The target was a DUF960 domain-containing protein from Eubacteriales. Its site combined an exposed strand, a neighbouring helical surface and nearby loops, and the binder was a nanobody (VHH). All structures and binding outcomes described here were computed rather than measured.

Target sequence: MFKKENRYMTKEIAENLPIEIAILLWDLIDNLTTEKDYLQIFEINPIGLGVVEIVHKQEVPEYEARIYIQNDKIKDKLKIYVIDNVEYRTMMFSNEY

Starting nanobody: EVQLVESGGGLVKPGGSLRLSCAASGFTFIPYIMAWFRQAPGKEREFVSAISSGGTTVYVDSVKGRFTISRDNAKNSLYLQMNSLRAEDTAVYYCAAINLESSTLTGFDYWGQGTLVTVSS

Here is the predicted structure of the unmutated complex.
Amino acid sequence: MFKKENRYMTKEIAENLPIEIAILLWDLIDNLTTEKDYLQIFEINPIGLGVVEIVHKQEVPEYEARIYIQNDKIKDKLKIYVIDNVEYRTMMFSNEY
Amino acid sequence: EVQLVESGGGLVKPGGSLRLSCAASGFTFIPYIMAWFRQAPGKEREFVSAISSGGTTVYVDSVKGRFTISRDNAKNSLYLQMNSLRAEDTAVYYCAAINLESSTLTGFDYWGQGTLVTVSS
Repeated sequence: MFKKENRYMTKEIAENLPIEIAILLWDLIDNLTTEKDYLQIFEINPIGLGVVEIVHKQEVPEYEARIYIQNDKIKDKLKIYVIDNVEYRTMMFSNEY
Repeated sequence: EVQLVESGGGLVKPGGSLRLSCAASGFTFIPYIMAWFRQAPGKEREFVSAISSGGTTVYVDSVKGRFTISRDNAKNSLYLQMNSLRAEDTAVYYCAAINLESSTLTGFDYWGQGTLVTVSS
């Protein structure tokens, strides 16, 4: 699950998410020590003073972690899915699912 | 002094191929994630592909199956093999580098000058 090949992002992600954040999200998936669910969920929350909260979740096995970064490009809350369908994995906004 | 120097751009017909290169100097190449971006006339610069130090790749889905990113750590070089080129691939292509161990994550650390790719019949 989540092989390091055939990784894609939608055009909406490529245009609207800072690419350094997109790359960090892939790295967070790769650093999971649990088994990986086919659906990885990220909530990106600007919390003030240029600080952004990233919440990483999966349902099975249940996992939730938070990290905090400095980024002034994120203006609104975002919800992002990374989905593995065996042949490839794609990062997308939740409304693209 | 850090330099990223792109080459290999040119004029090509639809369906054709080009191979872009980026030569890096002035920094320790291996720990960096290397990326290609492109900017079409009148448009914002957009992400194309990235490759990690360990060789993991990611692409924007519009280039799926057509573009292949690679790196040669011994030569401090980044490559983009572009196949089945289309008119919408016409852009200036930029090489960029980032080290995620940076605490700031405020954009890519280094950028090249760009190389022009024109896809026209």

Numbering runs sequentially along each chain, without an antibody scheme. In the starting model, binder Y59 in CDR2 formed backbone-to-backbone hydrogen bonds with target R7 and M9, and framework D61 did so with M9. Binder F37, F47 and V60 covered a hydrophobic patch made of target M9, A14 and I19, while I33 in CDR1 met target I23. CDR3 lay across target I19, E20, I23, I69 and N71. Each candidate was built from, and compared with, the best design so far, called the incumbent.

## Candidate 1

Y59L + L105Q made predicted binding much weaker. Binder Y59 had paired with the target strand, and L105 had rested against target E20 and I69. A polar glutamine may have suited that packing poorly, but no reliable pose emerged to show either replacement's effect.

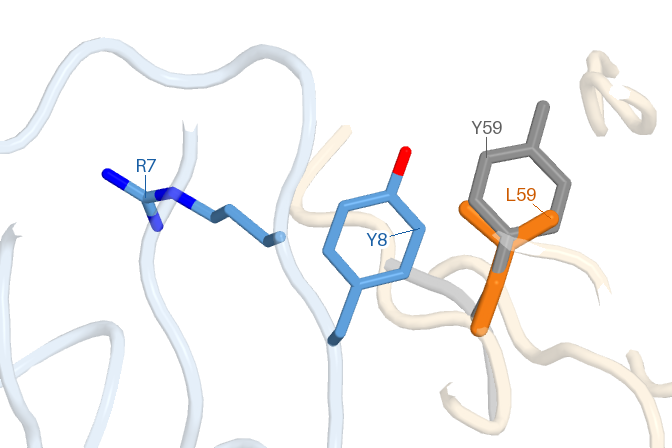
Y59L near target R7 and Y8, with the old side chain gray, the new one orange and target residues blue. Each close-up shows one of several predicted models, with close polar atoms joined by dashes; a bond that most other predictions lack is treated as absent in the text.

## Candidate 2

L105F + F108W gave a far poorer predicted binder. F105 added contact with target L24, and W108 a hydrogen bond to target E20. Elsewhere, binder V58 lost target Y8 and binder L100 lost target I23, suggesting that the larger rings fitted at the expense of other packing.

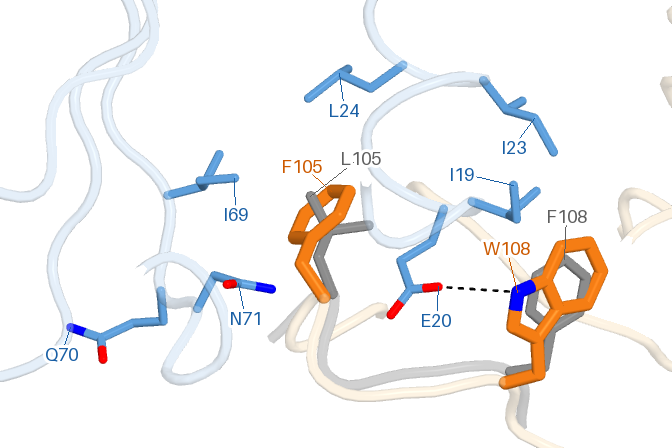
L105F + F108W among target I19, E20, I23, L24 and I69.

## Candidate 3

I98L + L105G was expected to hurt greatly. Both original residues had touched target E20, and the candidate could not be placed with confidence. Glycine removed the side chain that met target I69, a plausible cost that could not be separated from I98L.

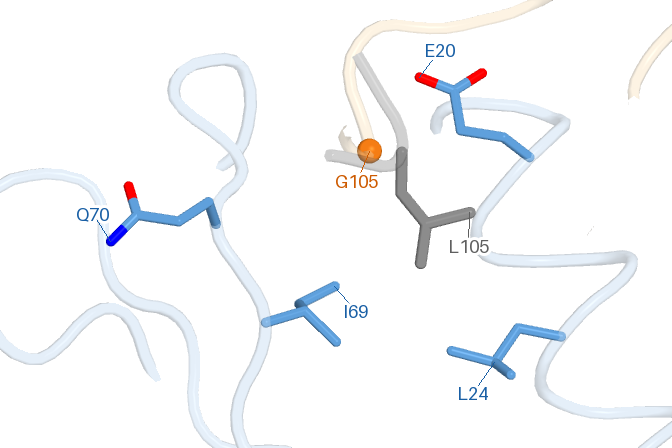
L105G laid onto the incumbent's pose, near target E20, L24 and I69.

## Candidate 4

With L105V + G107D, predicted binding was much weaker, and the pose was uncertain. The backbone of binder G107 had hydrogen-bonded to target E20, so aspartate may have brought like charges together. Valine also had less reach toward target I69.

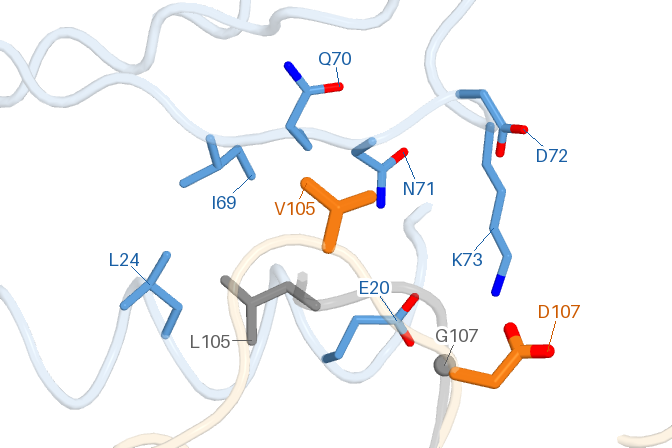
L105V + G107D laid onto the incumbent's pose, near target E20, I69 and N71.

## Candidate 5

V58A alone produced a far poorer predicted binder, with no dependable pose. Binder V58 had nestled against target R7, Y8 and W26, and alanine's methyl group was probably too small to cover that surface.

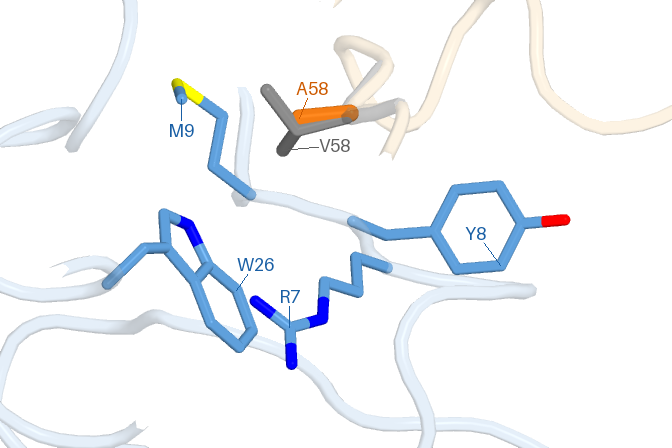
V58A laid onto the incumbent's pose, near target R7, Y8, M9 and W26.

## Candidate 6

T56N weakened predicted binding sharply. In CDR2, T56 had lain against target K4 and R7, whose long side chains offer nonpolar stems. Threonine's branched shape and methyl group may have suited these better than an amide, though no trustworthy pose showed this.

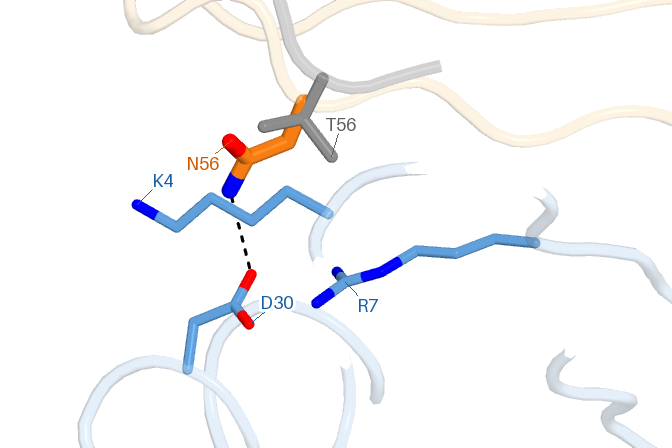
T56N beside target K4, R7 and D30.

## Candidate 7

Y59L + T104S made predicted binding much stronger, and this candidate became the incumbent. Binder L59 kept the backbone bonds to target R7 and M9 and the packing against Y8. Binder S104, like the threonine before it, only grazed target Q70. These unchanged contacts did not explain the gain, but leucine's acceptance here pointed toward L105Q as the problem in candidate 1.

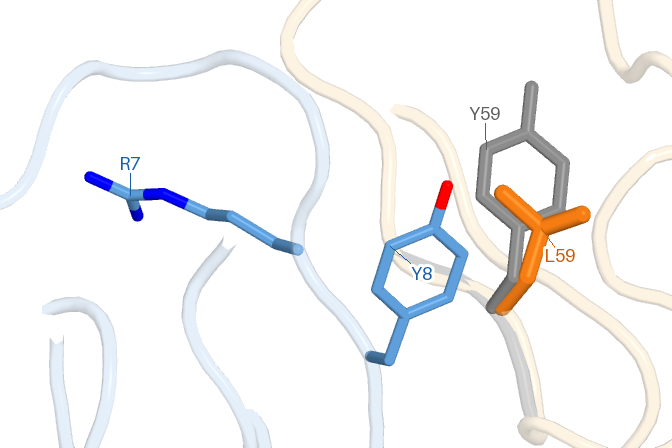
Y59L beside target R7 and Y8.

## Candidate 8

L59W + G107K was expected to hurt severely. Binder L59 had paired with the target strand and G107 with target E20, but no reliable pose remained. Lysine's charge might seem to complement E20, yet either enlarged side chain could have crowded a close backbone contact.

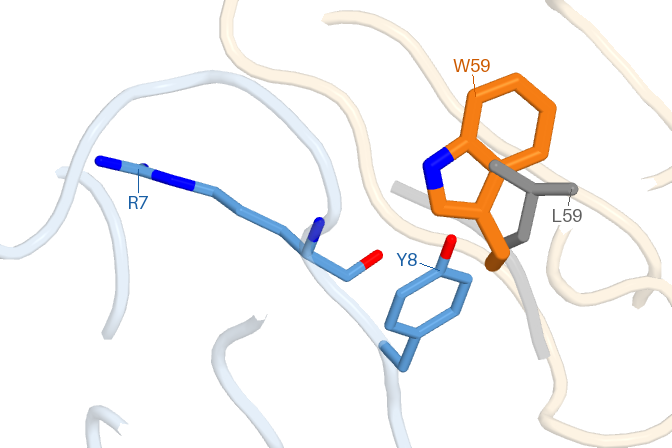
L59W beside target R7 and Y8.

## Candidate 9

V58I gave a better predicted binder and was carried forward. Binder I58 still lay against target R7 and W26, although no longer against Y8. Together with the alanine result, this suggested that a somewhat larger hydrophobic side chain filled the space better.

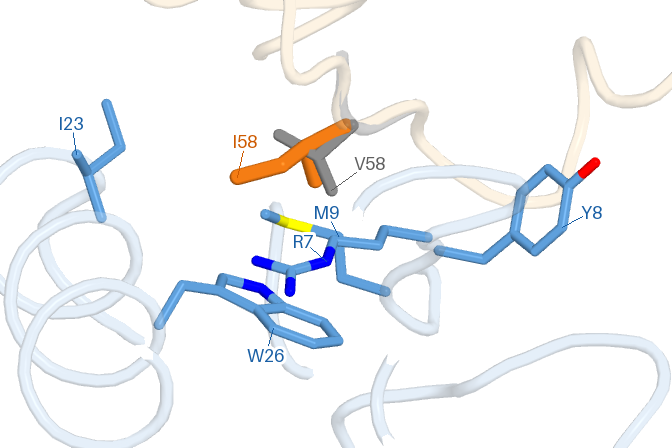
V58I among target R7, Y8, M9, I23 and W26.

## Candidate 10

After G107Y, predicted binding was far weaker, and the binder's placement was unresolved. This replacement isolated the glycine whose backbone had bonded to target E20. As aspartate and lysine had also appeared in poorer candidates, the loop probably needed glycine's small size or backbone freedom.

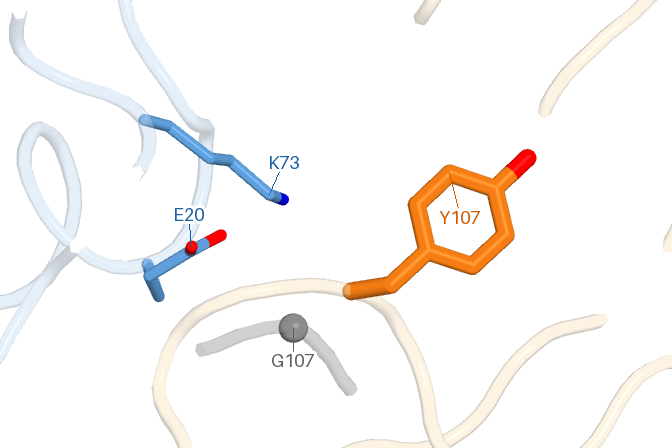
G107Y near target E20 and K73.

## Candidate 11

T56S + L105Y yielded a much poorer predicted binder. S56 gained a hydrogen bond to the backbone of target K4, as did the backbone of binder T57, but S56 lost target R7. Binder Y105 added target L24, as phenylalanine had. Lost packing or aromatic bulk may have outweighed the new bonds.

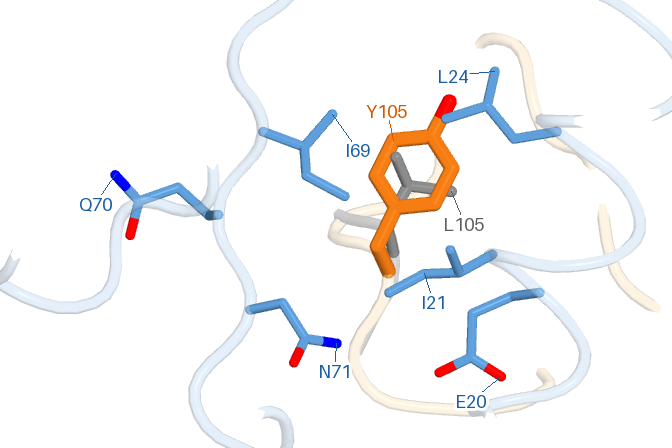
L105Y among target E20, L24, I69 and N71.

## Candidate 12

T57A + L59Y was expected to help, and both replacements entered the incumbent. Binder T57 had only brushed target K4 and R7, and A57 brushed just R7. The restored Y59 made the same strand contacts as leucine, so the contacts left the improvement unexplained.

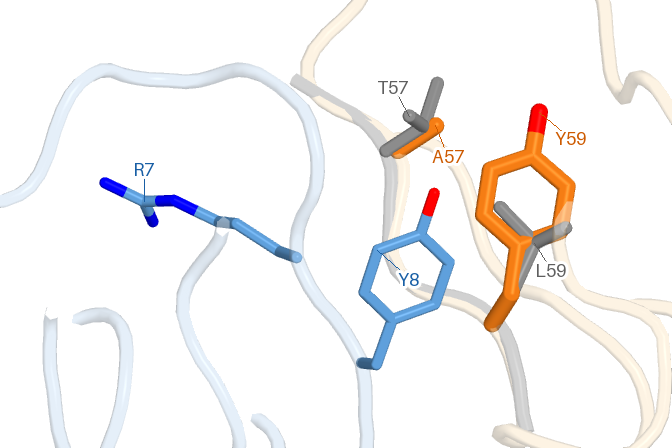
T57A + L59Y beside target R7 and Y8.

## Candidate 13

Predicted binding was weaker with F108Y. The ring still met target I19, but the pose shifted. Binder I33, A50 and S52 gained contacts on the target helix, while F37 lost target I19 and T56 lost target K4. The hydroxyl may have been awkward in this hydrophobic patch, even though the shift separated binder E46 from the like-charged target E15.

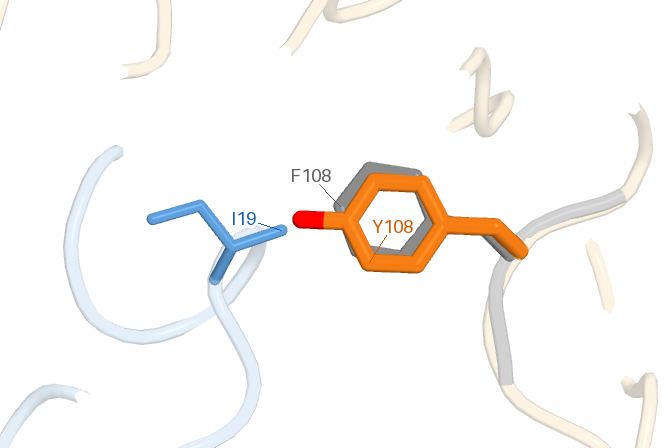
F108Y near target I19, with the old binder laid onto the new pose.

## Candidate 14

T106S left predicted binding about the same and was not kept. Binder T106 had only skimmed target E20, Q70 and K73, and serine added a faint touch on target N71. The methyl group apparently mattered little at this peripheral position.

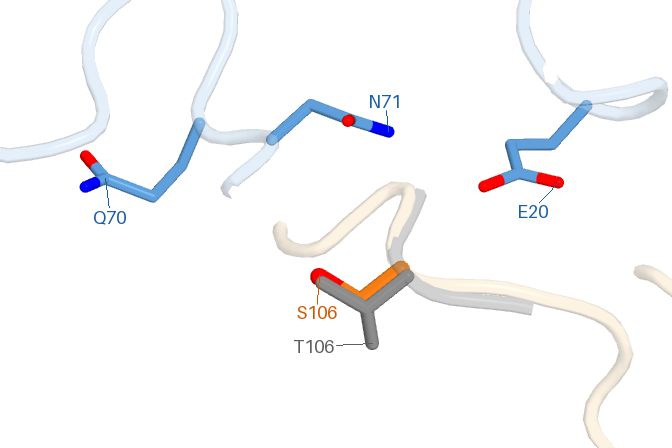
T106S near target E20, Q70 and N71.

## Candidate 15

T56D + Y59L made a far poorer predicted binder. D56 formed a salt bridge with target K4 but lost target R7, while binder L59 preserved the strand contacts. Serine at 56 had also lost R7, hinting that this packing mattered more than a new polar bond, though neither replacement was tested alone.

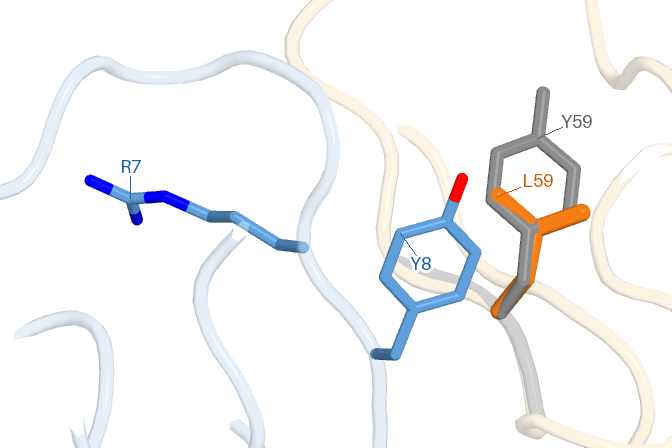
Y59L next to target R7 and Y8.

## Candidate 16

I58P + L100W was expected to hurt substantially. P58 kept target W26 but exchanged R7 for M9 and I23, and W100 left target I23 for E20 and L24. Other contacts rearranged too, with binder F37 losing target I19 and T56 losing target K4. Proline may have strained the strand pairing, or tryptophan may have been too bulky.

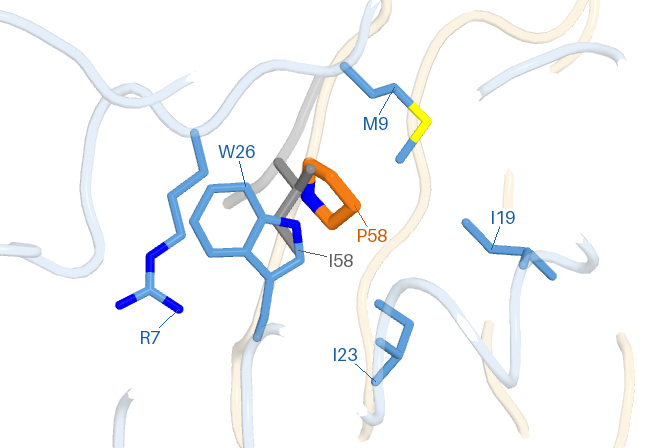
I58P among target R7, M9, I19, I23 and W26.

## Candidate 17

With L100D + T106Y, predicted binding was much weaker, and no convincing pose emerged. Binder L100 had covered target I23, a poor partner for a carboxylate. The large ring at 106, where threonine had scarcely met the target, could also have contributed.

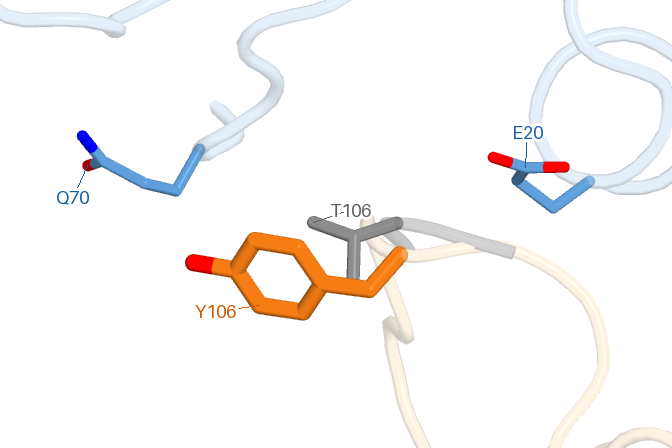
T106Y laid onto the incumbent's pose, near target E20 and Q70.

## Candidate 18

I58V + L100V gave a much poorer predicted binder of uncertain placement. It undid the favorable isoleucine against target R7 and W26 and shortened the side chain reaching target I23. Both contacts may have depended on reach as well as hydrophobicity.

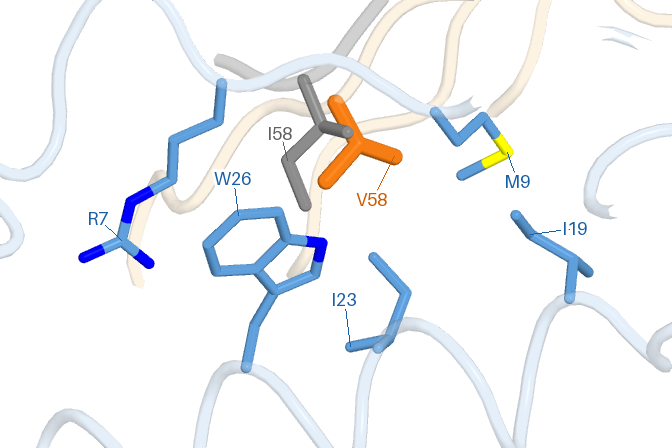
I58V among target R7, M9, I19, I23 and W26.

## Candidate 19

I58Y + Y59N was expected to make little difference, and the incumbent stayed. Y58 kept target R7 and W26 and added I23, while binder L100 gained target E20. N59 retained the strand bonds and contact with target Y8, consistent with backbone pairing accepting varied side chains, although opposing effects could have cancelled.

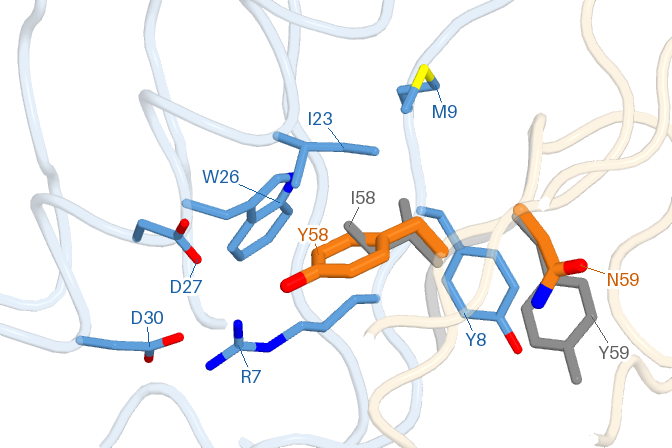
I58Y + Y59N among target R7, Y8, M9, I23 and W26.

## The final design and the target's preferences

Candidate 12 was the best overall and a far better predicted binder than the start. It carried T57A + V58I + T104S, with position 59 back at tyrosine.

Final nanobody: EVQLVESGGGLVKPGGSLRLSCAASGFTFIPYIMAWFRQAPGKEREFVSAISSGGTAIYVDSVKGRFTISRDNAKNSLYLQMNSLRAEDTAVYYCAAINLESSSLTGFDYWGQGTLVTVSS

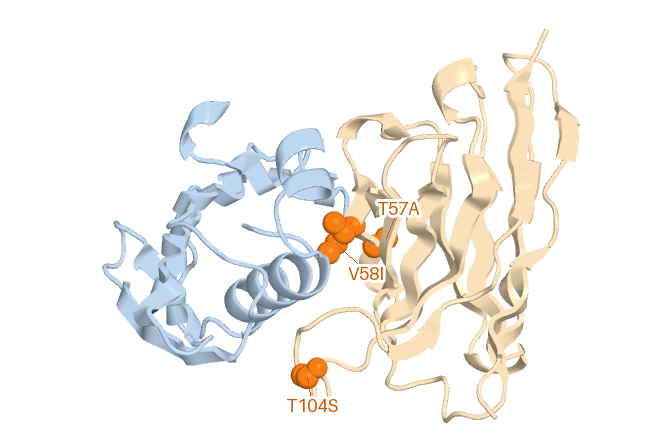
The final complex, with the target pale blue, the binder pale orange and side chains that differ from the start as orange spheres.

The predictions favored backbone pairing from binder positions 59 and 61 to the target strand at R7 and M9. Tyrosine, leucine and asparagine could each sustain it at 59. Nearby, they favored threonine at 56 against target K4 and R7, and a sizeable hydrophobic residue such as isoleucine at 58 against target R7 and W26.

On the helical surface, the preferred binder kept L100 on target I23, L105 on target E20 and I69, G107 bonded to target E20, and F108 on target I19. The evidence for both leucines came only from paired replacements. Binder I33, F37, F47 and V60 supplied further hydrophobic cover but were never varied.

The predictions argued against shrinking binder position 58, giving 107 a side chain, adding a hydroxyl at 108, or trading established packing for a new hydrogen bond or salt bridge.